# Fitting an antibody to a Paenibacillus KTSC domain protein

A glutamate at the end of a helix stood out at this site, with an arginine, a tyrosine and a proline from the antibody gathered around it. It belonged to the target, a KTSC domain-containing protein from Paenibacillus.

Target sequence: MMIRLNEYRYKEEYTYHLLQSLKNGEAEVFRKDFQELHPSDRAHFFLELSESGRCRVYSVLSPGEFGELYAELTSGMQTRCMQELNRPPAAQMLNKSG

Starting antibody Fv: VH: EVQLQQSGPGLVKPSQTLSLTCAISGDSVSSTSANWNWIRQSPSRGLEWLGRTFYLSRWRNDYAVSVKSRITINPDTSKNQFSLQLNSVTPEDTAVYYCARGTSSEFYPPFMTGLDVWGQGTMVTVSS VL: QAVVTQPASVSGSPGQSITISCTGTSSGVEGYNNISWYQQHPGKAPKLIIYEVSKRPSGISYRFSGSKSGNTASLTISGLQAEDEANYYCSSNLYGASFGGGTKVTVL

Every structure and binding effect here was a computational call, based on how a predicted interface was judged, and nothing was measured. Numbering is sequential along each chain. Antibody residues are marked heavy or light, and the rest are the target's.

That glutamate, E48, began in a salt bridge with heavy R60. CDR-H3 lay across L19 and the L49–S50 loop, while the light chain met E12, E13 and Y16. Each step made one or more swaps in the best design so far.

## The CDR-H3 tip and CDR-H2

The first step combined heavy F107L and Y108F, and the variant was predicted to perform better than the start. Heavy L107 kept the phenylalanine's packing against K23, S52, G53 and R56, and its backbone hydrogen bonds to S50. Heavy F108 still lay against T15, L19, F45 and E48, and added L49. Shedding a hydroxyl may have suited this largely greasy pocket, though neither swap was tested alone. Both were carried forward.

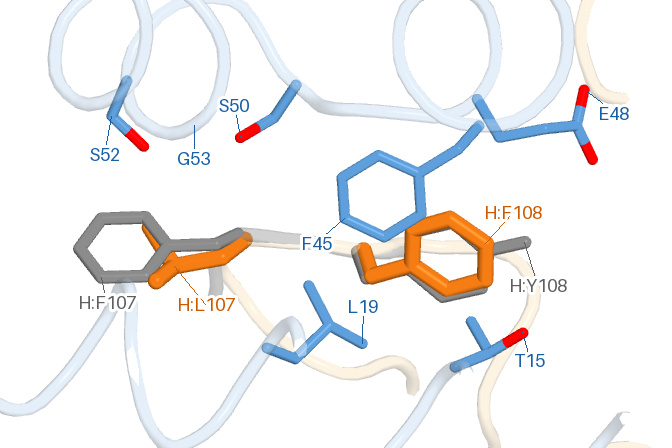
Heavy F107L and Y108F near L19, F45, E48 and S50, with old side chains gray, new ones orange and target residues blue. Dashes in these pictures mark polar contacts in a single prediction; the text counts only contacts that most of the models share.

With heavy S57L, in CDR-H2, predicted affinity was gained. The serine had made no consistent contact, whereas leucine reached L47, M77 and R80, probably covering exposed nonpolar surface. Heavy L56 also settled against E48 and heavy R60 hydrogen-bonded to the L47 backbone, although some light-chain packing slipped away. This became the best design so far.

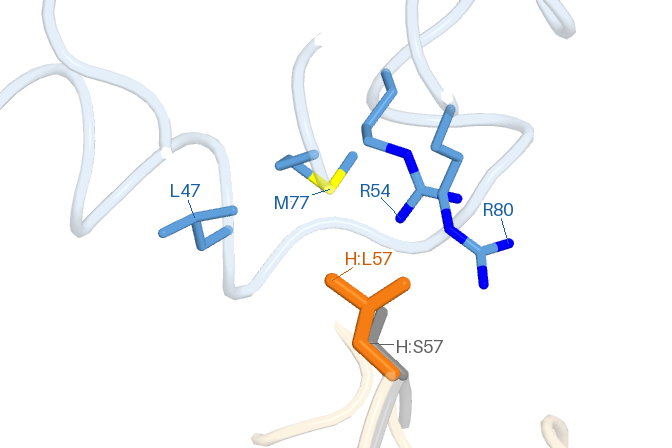
Heavy S57L near L47, R54, M77 and R80, with the old binder overlaid on the new pose.

## Around E12 and the L19 pocket

Light G31F with light Y95F was predicted to weaken binding sharply. Light G31 in CDR-L1 had only grazed Y16, and light Y95 in CDR-L3 had rested on E12. The variant could not be placed reliably, so there were no new contacts to explain the loss, and both swaps were discarded.

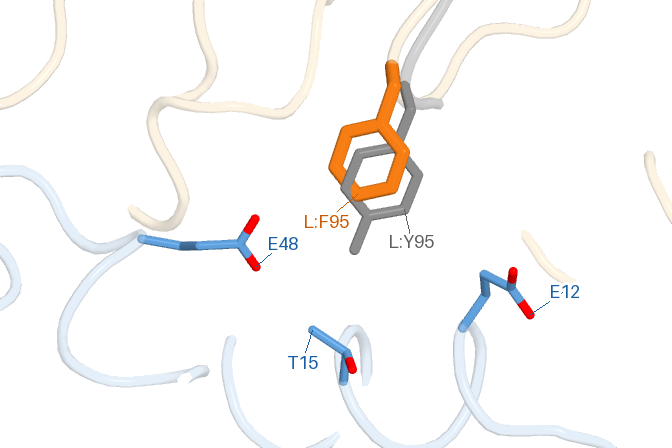
Light Y95F overlaid on the earlier pose, near E12, T15 and E48.

The complex bearing heavy F108V and light Y95N was likely far looser than with the best design so far. Again no trustworthy pose emerged. Valine would fill much less of the L19–F45 pocket, and asparagine would offer E12 less surface, but the blame could not be divided.

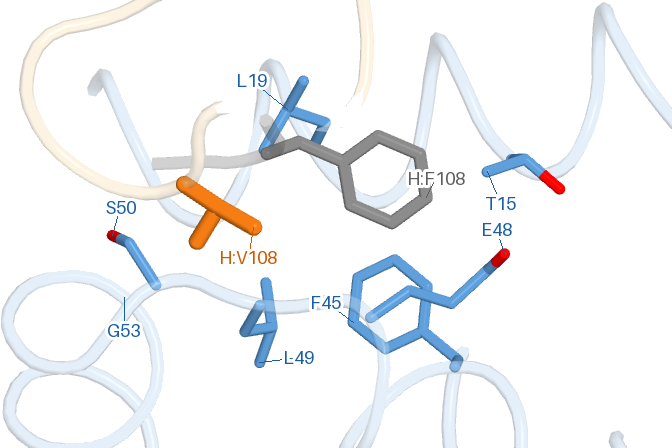
Heavy F108V overlaid on the earlier pose, near T15, L19, F45 and E48.

Light Y95K alone was a variant to drop, with much worse predicted binding. Lysine beside a glutamate looks attractive, but it merely lay against E12 and formed no salt bridge. Across the interface, heavy L57 lost R80 and heavy R60 lost its bond to L47. A flexible chain may have been a poor substitute for tyrosine's flat ring, though the contacts hardly explained so large a loss.

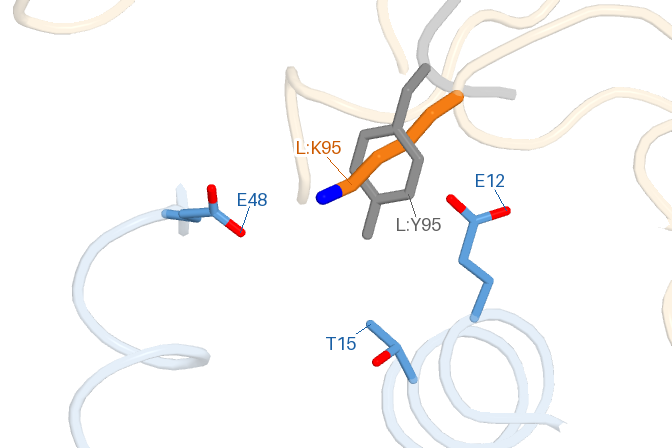
Light Y95K near E12, T15 and E48.

## K23 and the CDR-L1 edge

What heavy S105D, light G31N and light G96T together produced was tighter predicted binding. In CDR-H3, heavy S105 had just brushed L19, while the aspartate packed against L19 and K23 and formed a salt bridge with K23. Light N31 only skimmed E13 and Y16, and light 96 stayed clear of the target. The charge pair was the most plausible cause, but it was never isolated. All three swaps were kept.

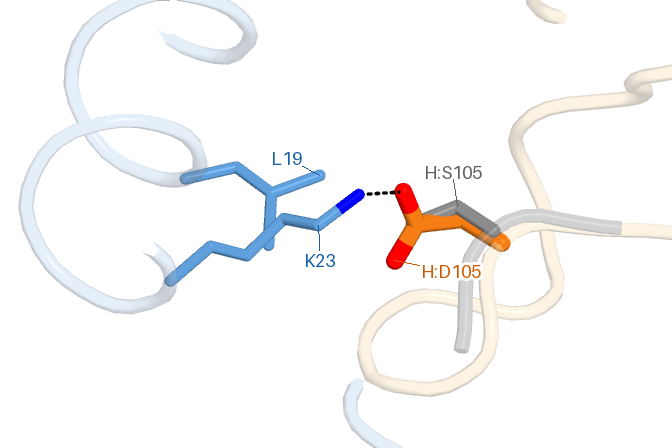
Heavy S105D beside L19 and K23.

The light N31H variant was predicted to perform on par with the best design so far. Histidine turned a glancing contact into real packing on E13, but extra contact at this edge apparently bought little. Light N31 stayed.

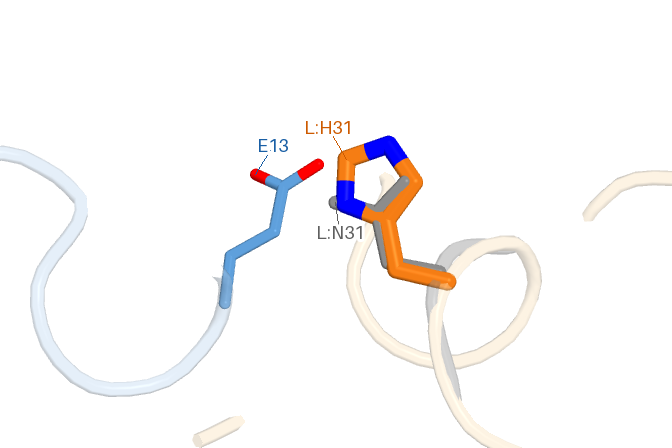
Light N31H beside E13.

## The E48 flank and the light-chain tyrosines

With heavy R60W, heavy P110K and light Y32N, a great deal of predicted affinity was lost. Heavy K110 kept proline's contact with E48 and added a salt bridge, but heavy W60 gave up the existing one, along with the hydrogen bond to L47. Light Y32 had covered E12, E13 and Y16 and bonded to the E13 backbone, whereas asparagine scarcely reached Y16. The new charge pair evidently could not offset the other changes.

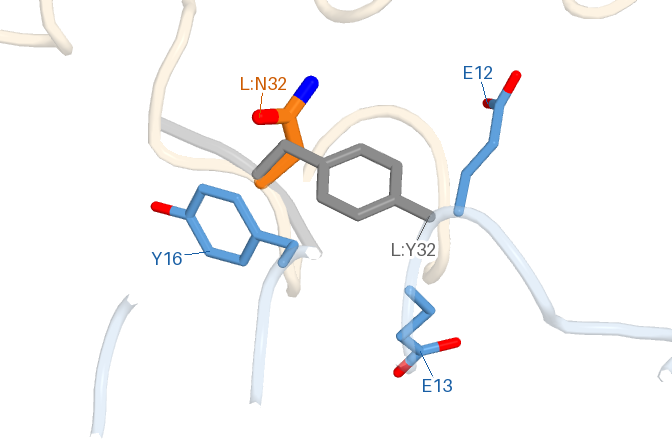
Light Y32N near E12, E13 and Y16.

Heavy L57E, light Y32L and light Y95W were together predicted to weaken binding. Heavy E57 traded leucine's packing for a salt bridge with R80, and light W95 spread beyond E12 onto K11 and T15. Light L32, however, had no lasting contact with the target. Losing that ring and the nonpolar cover on L47 and M77 may have outweighed the gains.

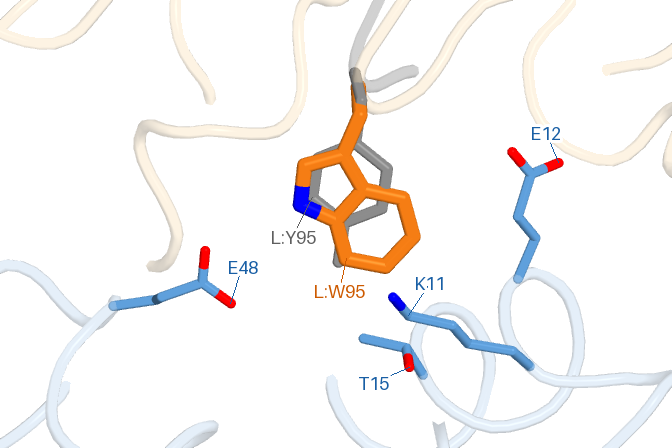
Light Y95W near K11, E12, T15 and E48.

## CDR-H3 along the S50 loop

The complex with heavy E106D and F108W was likely much looser than with the best design so far. Heavy D106 preserved the backbone hydrogen bond to S50. Heavy W108 touched L19, E48 and L49 but lost T15 and F45, and heavy L107 lost one of its bonds to S50. The larger ring probably fitted the pocket poorly, although the shorter acid could have contributed.

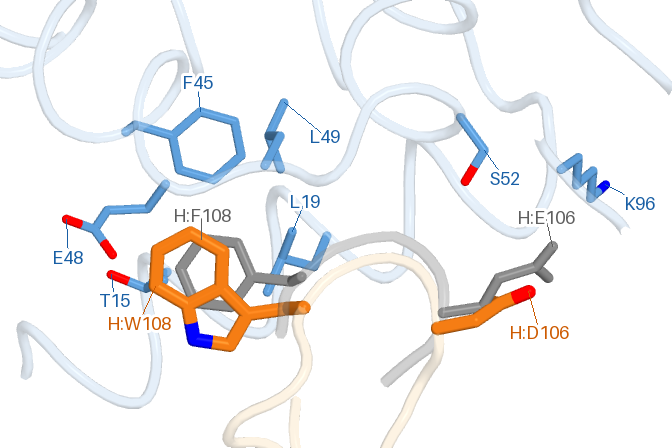
Heavy F108W and E106D near T15, L19, F45, E48 and L49.

The variant with heavy L107E, heavy F108Y and light L94F was another to drop, predicted to bind far worse. Heavy E107 gained a salt bridge with R56 but lost S52 and one bond to S50. The restored heavy Y108 hydrogen-bonded to E48, and light 94 switched from E12 to Y16. Charged and polar groups pay to shed water, which might explain why the new bonds did not rescue this combination.

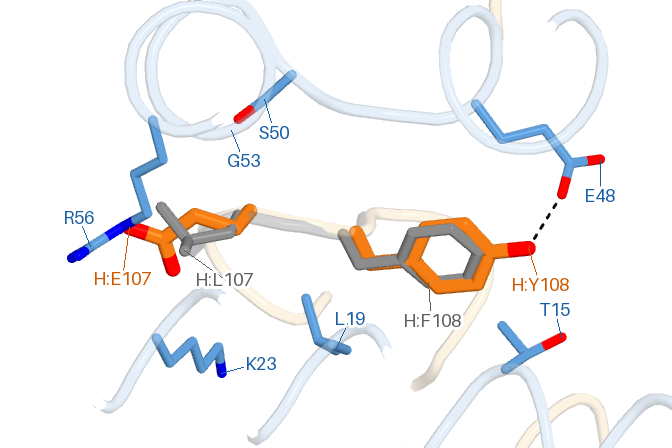
Heavy L107E and F108Y near L19, K23, E48, S50 and R56.

What heavy P109R produced on its own was far weaker predicted binding. Proline had packed against L49 and S50. With arginine, that packing gave way to a backbone hydrogen bond with E48, the pose shifted, and heavy L57 came off M77 and R80. Proline's compact, rigid ring had probably held CDR-H3 in a shape that fitted.

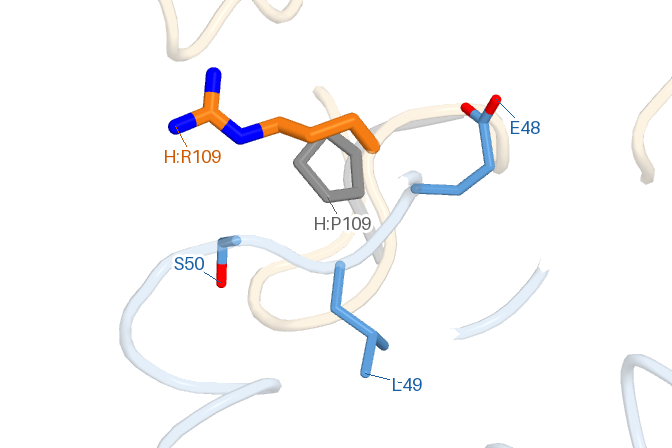
Heavy P109R beside E48, L49 and S50.

## Either side of S50

The heavy L56W variant was predicted to perform about as well as the best design so far. Leucine in this CDR-H2 position had packed on E48, and tryptophan added S50 and a hydrogen bond to the E48 backbone. Meanwhile heavy L57 lost M77 and R80, and heavy R60 lost its bond to L47. Gains and losses seemingly cancelled, and heavy L56 stayed.

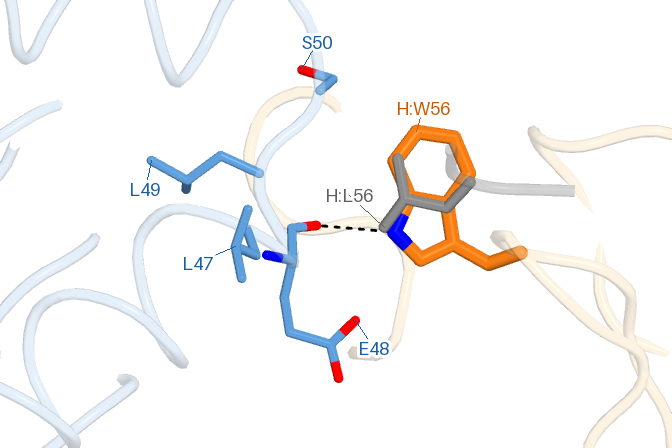
Heavy L56W near L47, E48, L49 and S50.

With heavy L107Y, predicted affinity was neither gained nor lost to any clear degree. Tyrosine kept all of leucine's contacts and added a hydrogen bond to R56. The position seemed to accept either a ring or a branched chain, provided the packing and the backbone bonds to S50 survived. Leucine was retained.

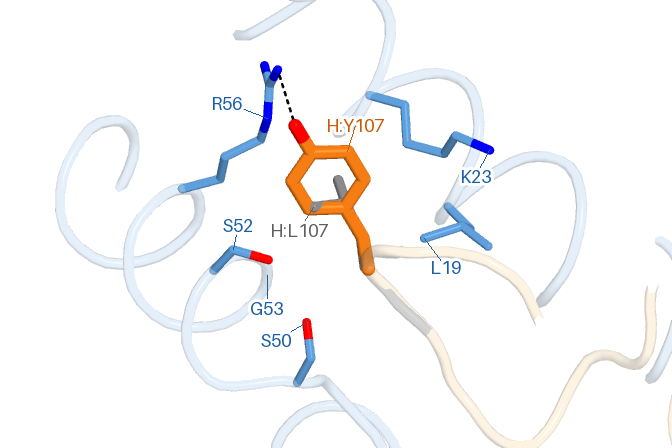
Heavy L107Y near K23, S50, S52, G53 and R56.

## Both ends of the interface

Heavy E106T, heavy L107N and light Y32H were together predicted to weaken binding severely. These swaps disturbed both the segment gripping S50 and the tyrosine covering E12, E13 and Y16. No dependable pose was found, so contacts could not show which mattered most.

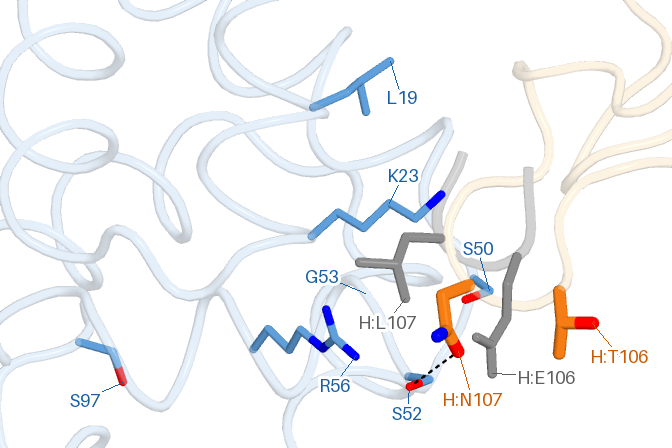
Heavy L107N and E106T near K23, S50, S52 and R56.

The complex bearing heavy R60P and light Y95N was likely looser than with the best design so far. Proline could replace neither arginine's salt bridge to E48 nor its hydrogen bond to L47, and light N95 only grazed E12. Either loss could have been responsible, and neither swap was kept.

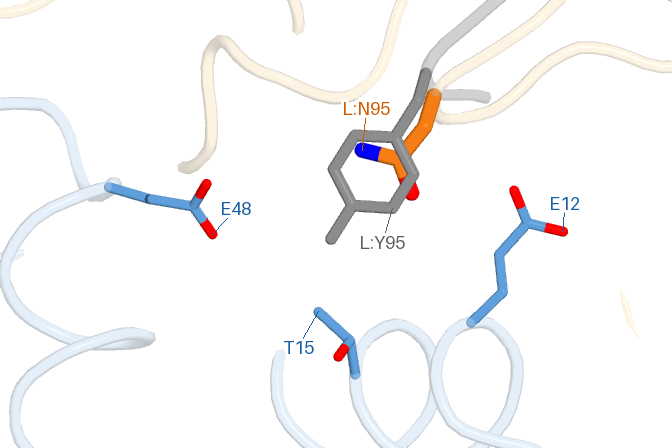
Light Y95N near E12, T15 and E48.

## What the target wants

The best design overall carried heavy S57L, S105D, F107L and Y108F with light G31N and G96T. It had a confidently modelled interface and was predicted to bind far better than the start.

Final Fv: VH: EVQLQQSGPGLVKPSQTLSLTCAISGDSVSSTSANWNWIRQSPSRGLEWLGRTFYLLRWRNDYAVSVKSRITINPDTSKNQFSLQLNSVTPEDTAVYYCARGTSDELFPPFMTGLDVWGQGTMVTVSS VL: QAVVTQPASVSGSPGQSITISCTGTSSGVENYNNISWYQQHPGKAPKLIIYEVSKRPSGISYRFSGSKSGNTASLTISGLQAEDEANYYCSSNLYTASFGGGTKVTVL

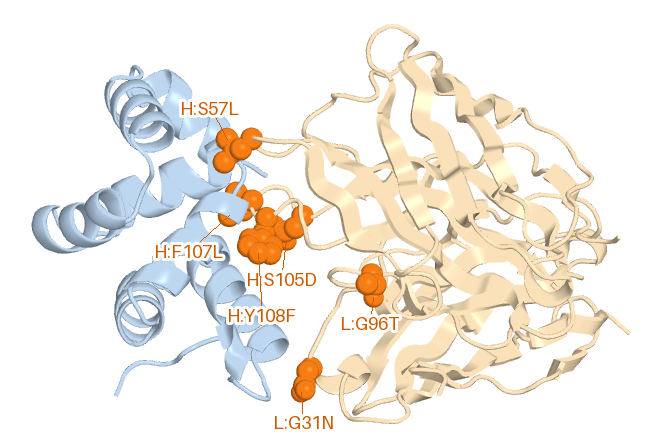
The whole final complex, with the target pale blue, the binder pale orange and side chains that differ from the start as orange spheres.

The predictions favored a well-fitted, mostly nonpolar CDR-H3. That meant leucine or tyrosine at heavy 107, with its backbone bonded to S50, phenylalanine at heavy 108 against L19 and F45, and proline at heavy 109. Heavy P110 on E48 and heavy F111 on T15, Y16 and L19 completed that surface.

Around it, they favored leucine at heavy 57 for the L47–M77 patch, arginine at heavy 60 for E48, and aspartate at heavy 105 for K23. On the light chain they favored tyrosines at 32 and 95, against the helix carrying E12, E13 and Y16. Support for heavy 60, 105 and 108 and light 32 came only from combined swaps.

The clearest swaps to avoid were heavy P109R and light Y95K, each predicted to be very costly alone. Variants with valine or tryptophan at heavy 108 also fared badly. The one new salt bridge in a favored design came where little had been touching, while every variant that put a charge in place of a well-packed residue was predicted to bind worse.